# Fitting a helical minibinder to an endonuclease subunit

How can a helix grip a surface that mixes greasy side chains, charges and exposed backbone? This site on an endonuclease subunit presents all three. Covering nonpolar groups is generally favorable, but polar groups that lose their water need replacement partners.

Target sequence: MKNNYRIFENNVVIFLKRKNGEILETVIDLQDFQKANEYKGTWYALRDPKSGKFYVYGNLYISKGKRRGIKLHRWLMGEPCGFVIDHINHDTLDNRRVNLRAVKQRANIQNSLKPLKTNKSGFRGVSWDESSNKWRAQISINKKVINLGRFSSKQKAHAVYLKAKKKYHKEGVIS

Starting minibinder, 79 residues: SPEEILEKQAEKIRKEFKSEAMVRKYKILGNVLISEGATEEQLEAYFKEVLKALRKGASNEDQHEIFQKFLEEIKKENQ

Folding the sequences together gives this model.
Amino acid sequence: MKNNYRIFENNVVIFLKRKNGEILETVIDLQDFQKANEYKGTWYALRDPKSGKFYVYGNLYISKGKRRGIKLHRWLMGEPCGFVIDHINHDTLDNRRVNLRAVKQRANIQNSLKPLKTNKSGFRGVSWDESSNKWRAQISINKKVINLGRFSSKQKAHAVYLKAKKKYHKEGVIS
Amino acid sequence: SPEEILEKQAEKIRKEFKSEAMVRKYKILGNVLISEGATEEQLEAYFKEVLKALRKGASNEDQHEIFQKFLEEIKKENQ
């Protein structure tokens, strides 16, 4: 990688310089430094318009005129086919292993996301239920949608979603 | 092999400083240098400078600067 960085204890802080001169930081485990450094370009931060949060991106050269976007947290976890890599504490610049979780992707997630194309909540598993004027929490396990309830606060609905997500994952984070 | 040199140098750190955290750190950093194409001679030179600095009570910043210097030199030579 071409980024400036600082090694501190068991962590590496990677500096993410933006075009406006702002410098953001991401933190990774020291054990992941080699993998982060295998990327030969510059890691950069982009704000995701849906969540408003910064994610760390790279741009892999594939061939003449072809490039592939990569995300640092996925890169560190080995870009597992069929898995989504989540940030447990919702800090998308905290890319330490303790904050990363691999979740198996649902078989028809592309098709099931059509009703959720405009997720106004900004939280996974949480949507506005117009009939009740409440936030609905839902989780999909093995192609089955489980209704977790409806709540007046989207934050509470998301907390219930996270609790259910943790419950349906086996103990031990995929390492 | 570079890997054998790394293990030998890591054992020197273990014996002299008695810190498993420091051993783990320098094994990781040594493997980063190997992955960038460090030769046995470059690894030996790195650890020689590291051991000299650690014996003098080098700060975390001093240790970082040593690593950064060697990583950049190795990258430059391998283009």

Every structure and verdict here reflects how a structure prediction model sees the interface, rather than a laboratory measurement.

Initially, binder helix 2 lies against target Leu30, Gln31 and Gln34, while helix 4 meets the target strand bearing Tyr5, Arg6 and Ile7. Each design is built from the running best and compared with it, and edits carry forward only when it ranks higher.

## Around the target's Phe33 and Gln34

What happens when binder Ser35 changes to Arg?

Prediction: The design ranks lower. The small serine on helix 2 rests against target Gln34, whereas the arginine variant has no reliable placement. A long, charged side chain may be hard to accommodate here.

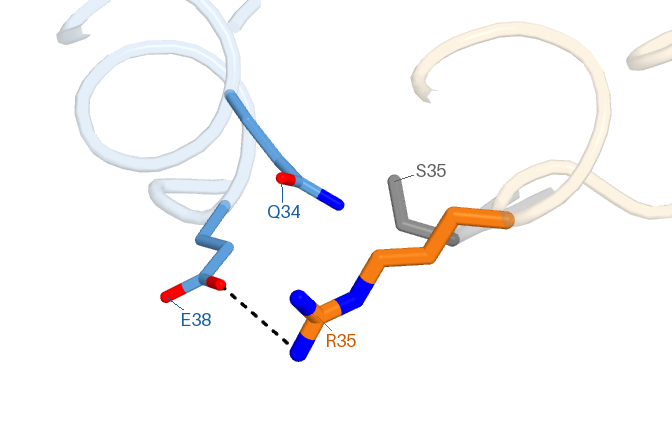
Ser35 to Arg near target Gln34 and Glu38, with the old side chain gray, the new one orange and target residues blue. These views use one predicted model apiece and draw its polar contacts as dashes; the description keeps to bonds found in a majority of the models.

How does binder Phe67 to Tyr fare on helix 4?

Prediction: The modelled interface deteriorates. Phenylalanine nestles among target Tyr5, Ile7 and Phe33, and with tyrosine the binder's position becomes uncertain. Burying a hydroxyl in this largely nonpolar patch is a plausible cost.

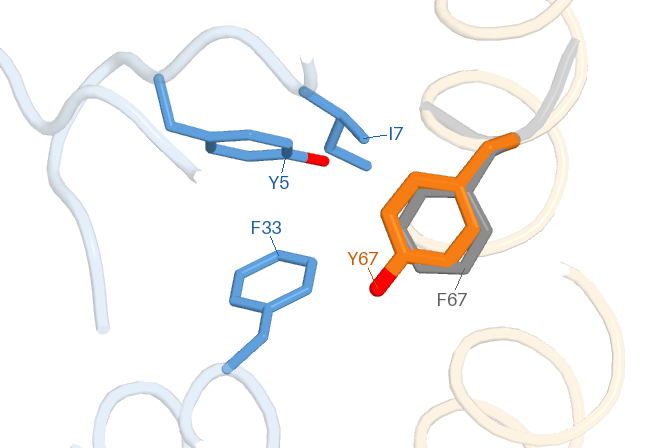
Phe67 to Tyr, overlaid on the earlier pose, with target Tyr5, Ile7 and Phe33.

What does binder Val32 to Ile do?

Prediction: It ranks higher and becomes the running best. Valine touches target Gln34, while isoleucine, one carbon larger, reaches Phe33, probably a better nonpolar partner. Elsewhere, the backbones of binder Ala21 and Lys25 gain hydrogen bonds to target Asn10, although hydrogen bonds to target Asn37 disappear and binder Phe67 leaves Phe33.

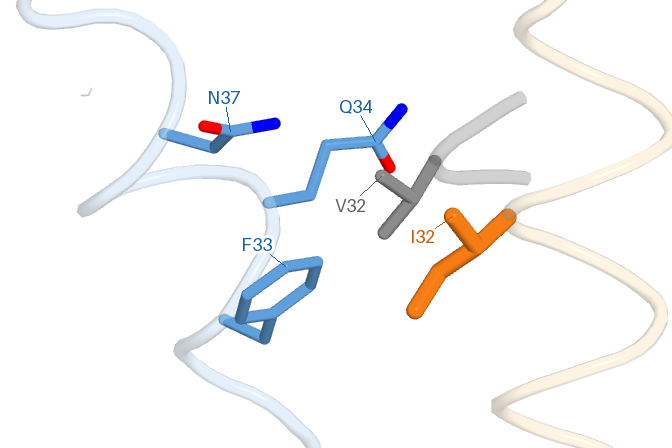
Val32 to Ile beside target Phe33, Gln34 and Asn37.

## The target's loop and neighboring surfaces

What follows from binder Lys25 to His?

Prediction: Predicted affinity decreases sharply. Lysine extends from helix 2 along target Glu9 and Leu30, and the histidine variant cannot be placed with confidence. A shorter, stiffer ring may be unable to follow that path.

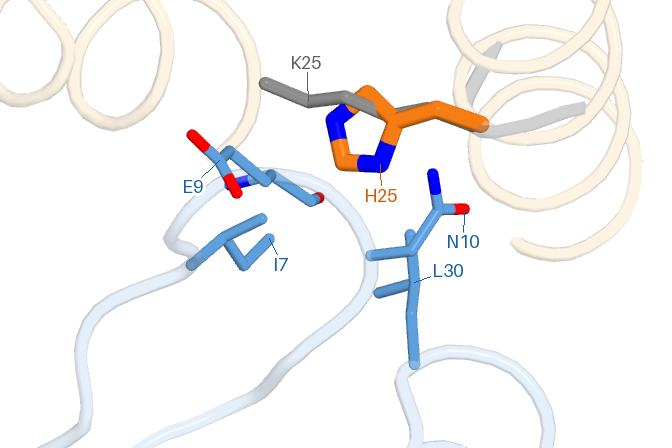
Lys25 to His, overlaid on the earlier pose, with target Glu9, Asn10 and Leu30.

How do binder Ile32 to Leu and Glu61 to Ala fare together?

Prediction: The calculation strongly disfavors them. Ile32 meets target Phe33, and Glu61 on helix 4 forms a salt bridge with target Arg6. The variant has no dependable pose, which could reflect the altered branching, the lost charge or both.

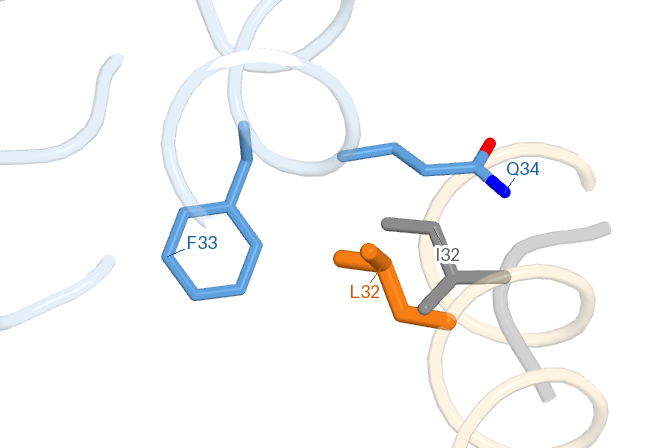
Ile32 to Leu beside target Phe33 and Gln34.

What about binder His64 to Ile, on helix 4?

Prediction: This design ranks far lower. Histidine lies against target Tyr5 and Arg6, hydrogen bonding to Arg6 and to the backbone of Tyr5 and Ile7. Isoleucine's side chain cannot make such bonds, which may explain why no clear arrangement emerges.

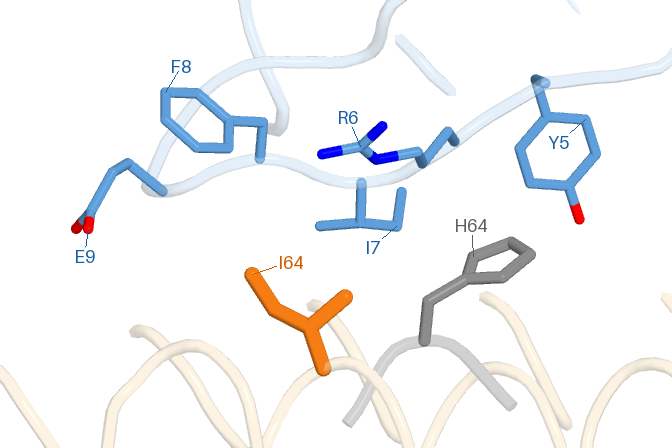
His64 to Ile along target Tyr5 through Glu9.

How does the interface respond to binder Ile28 to Tyr?

Prediction: The modelled interface deteriorates greatly. Isoleucine on helix 2 fits against target Leu30 and Gln31, whereas tyrosine leaves the docking unresolved. Its ring may be too bulky.

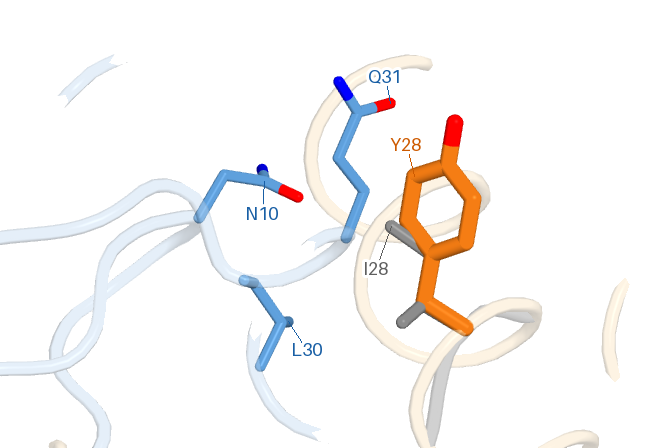
Ile28 to Tyr, overlaid on the earlier pose, with target Asn10, Leu30 and Gln31.

What if the binder combines Ala21 to Leu, Ile28 to Thr and Phe67 to Asn?

Prediction: Predicted affinity decreases steeply. Beforehand, Ala21's backbone bonds to target Asn10, Ile28 meets Leu30 and Gln31, and Phe67 covers Ile7. Afterward, no placement is trustworthy. Making nonpolar contacts polar could be responsible, as could extra bulk at position 21.

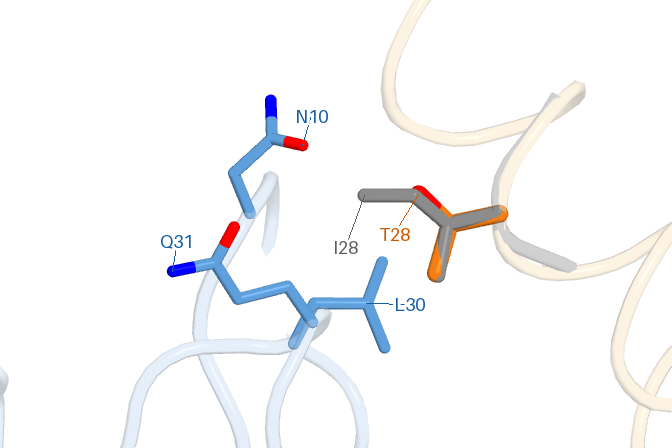
Ile28 to Thr, overlaid on the earlier pose, with target Asn10, Leu30 and Gln31.

Where do binder Leu29 to Met, Ile32 to Met and Glu61 to Lys lead?

Prediction: The combination ranks lower. The binder docks differently: residue 29 moves from target Leu30 to Glu25, and residue 32 from Phe33 to Phe8 and Val13. Residue 61 loses its salt bridge with target Arg6 and only grazes Gly21 and Glu22. Charge reversal may contribute, but its effect is not isolated.

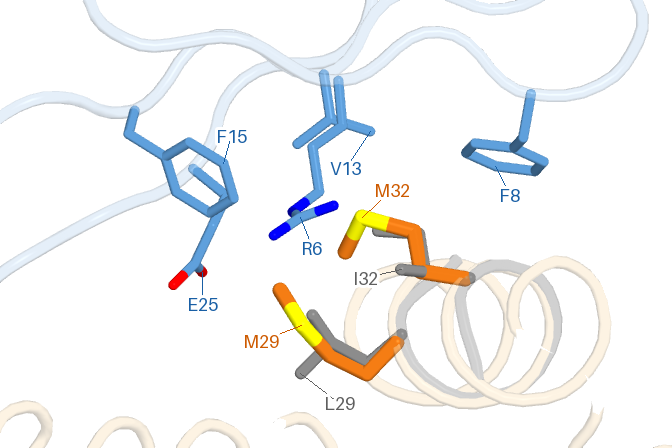
Ile32 to Met and Leu29 to Met, with the old binder overlaid on the new pose, near target Phe8, Val13 and Glu25.

## The target's strand and its flanks

What comes of binder Gln68 to Met, on helix 4?

Prediction: The modelled interface improves, so Met68 joins the running best. A hydrogen bond to target Tyr5 gives way to packing against that residue, and flexible, nonpolar methionine plausibly suits its ring. The gain comes despite binder His64 losing hydrogen bonds to target Arg6 and the Tyr5 backbone.

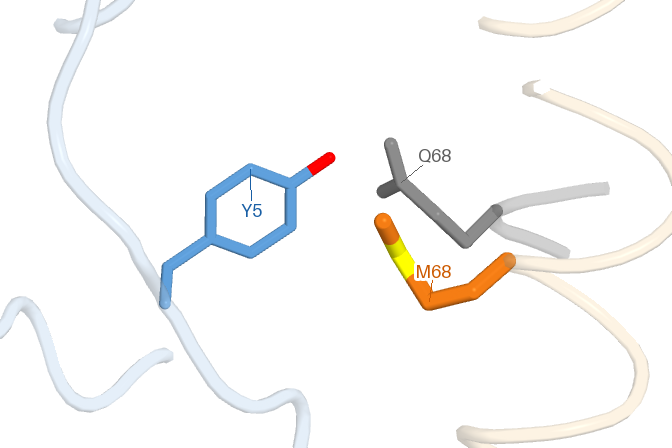
Gln68 to Met beside target Tyr5.

How does pairing binder Ser35 to Phe with Glu61 to Gln turn out?

Prediction: The pair is heavily disfavored by the calculation. Serine only brushes target Gln34, while glutamate pairs with target Arg6. The variant's position is uncertain, and either the added ring or the neutralized charge might be why.

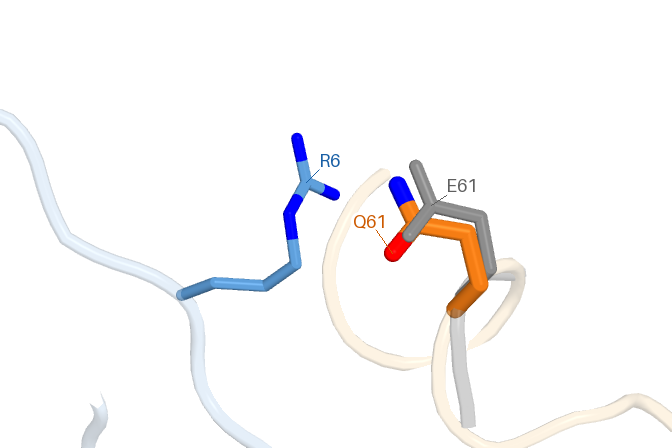
Glu61 to Gln, overlaid on the earlier pose, with target Arg6.

What is the effect of binder Lys25 to Arg?

Prediction: The design ranks much lower. Contacts with target Glu9, Asn10 and Leu30 give way to a different pose, where arginine forms a salt bridge with target Glu25 and bonds to the Ile23 backbone. Positive charge alone seems insufficient to replace lysine.

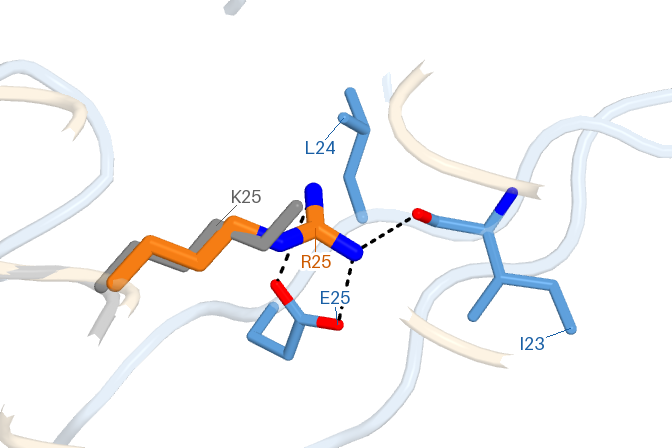
Lys25 to Arg, with the old binder overlaid on the new pose, near target Ile23, Leu24 and Glu25.

And binder Asn60 to Val, on helix 4?

Prediction: A large decrease in predicted affinity follows. Asparagine touches target Phe8 and hydrogen bonds to the Glu9 backbone. Valine leaves the binder without a convincing placement, perhaps because its branched, nonpolar side chain cannot supply that bond.

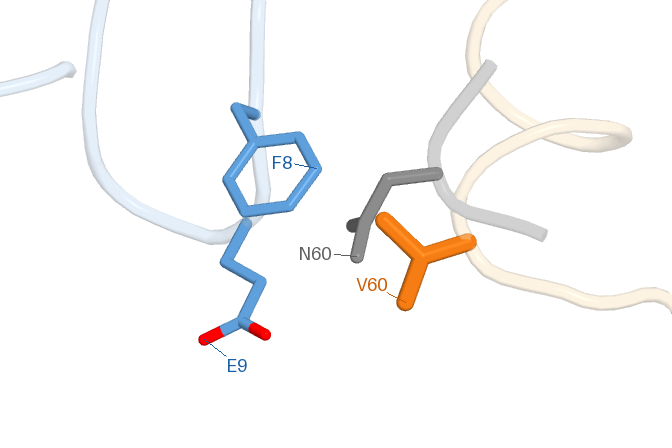
Asn60 to Val beside target Phe8 and Glu9.

What happens with binder Asn60 to Glu plus Glu61 to Asp?

Prediction: The calculation favors the pair, and both carry forward. Glu60 keeps the contact with target Phe8 and the bond to the Glu9 backbone, and now also leans against Glu9 despite their like charges. Asp61 preserves the salt bridge with target Arg6. These contacts do not clearly explain the gain, and neither edit is tested alone.

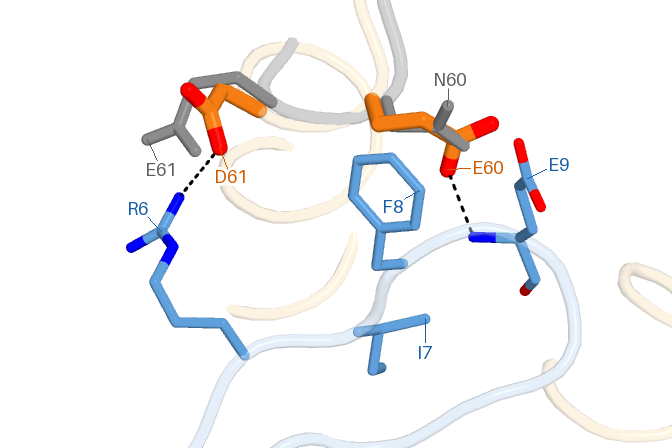
Asn60 to Glu and Glu61 to Asp along target Arg6 through Glu9.

## Around the target's Leu30

How do binder Ile28 to Leu, Ala45 to Gly and Leu71 to Met fare?

Prediction: Predicted affinity increases, and all three enter the running best. Leu28 retains contact with target Leu30 and Gln31. Where Leu71 skims target Tyr5, Met71 settles against Phe33, and binder Leu29 also gains target Ile7. Position 45, on helix 3, makes no lasting target contact before or after. Fuller nonpolar coverage may explain the shared gain.

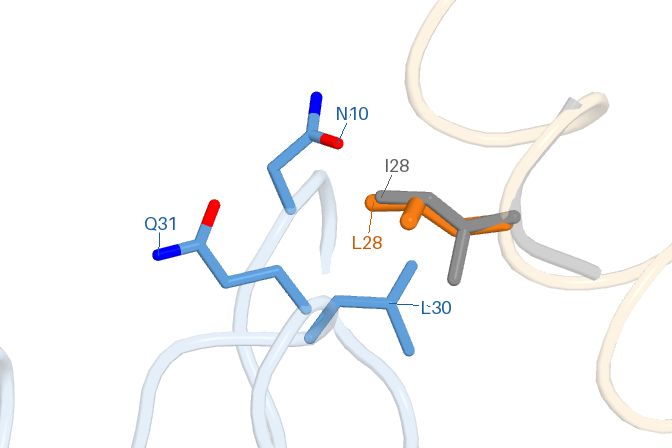
Ile28 to Leu beside target Asn10, Leu30 and Gln31.

What results from binder Lys25 to Gln with Leu28 to Ile?

Prediction: The modelled interface deteriorates severely. Lys25 and Leu28 together cover target Glu9, Asn10, Leu30 and Gln31, but the variant has no reliable pose. Since earlier running bests accommodate Ile28, losing lysine is the likelier cause, though the edits are not separated.

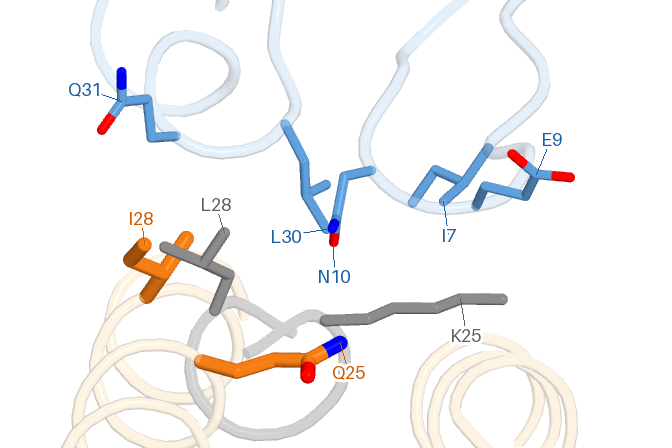
Leu28 to Ile and Lys25 to Gln near target Glu9, Asn10, Leu30 and Gln31.

## The whole interface

The overall best ranks far higher than the start and has a confidently predicted interface. It carries Val32 to Ile, Gln68 to Met, Asn60 to Glu, Glu61 to Asp, Ile28 to Leu, Ala45 to Gly and Leu71 to Met.

Final sequence: SPEEILEKQAEKIRKEFKSEAMVRKYKLLGNILISEGATEEQLEGYFKEVLKALRKGASEDDQHEIFMKFMEEIKKENQ

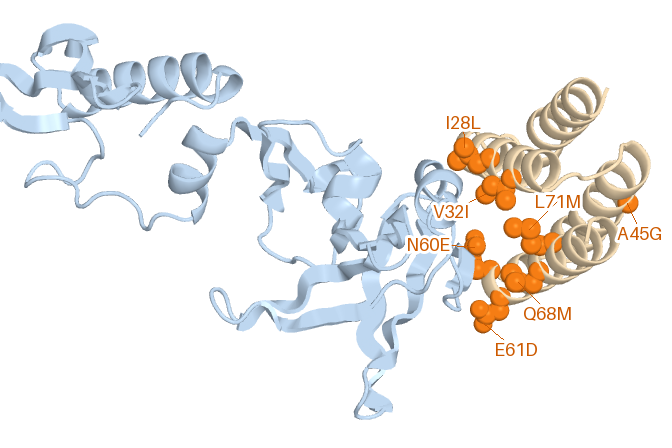
The final complex, with the target pale blue, the binder pale orange and side chains that differ from the start as orange spheres.

The predictions favor a fitted nonpolar center: binder Leu28 and Leu29 against target Leu30, Ile32 and Met71 against Phe33, Phe67 against Ile7, and Met68 against Tyr5. Among the retained edits, only Ile32 and Met68 show a benefit on their own.

Around that center, they favor hydrogen bonding side chains at binder positions 60 and 64 for the target's exposed backbone, lysine at 25 along target Glu9 and Leu30, and probably an acid at 61 facing target Arg6. They argue against bulky replacements at binder positions 28 and 35, added polarity at 67, nonpolar replacements at 60 and 64, and exchanging Lys25, even for another positive residue.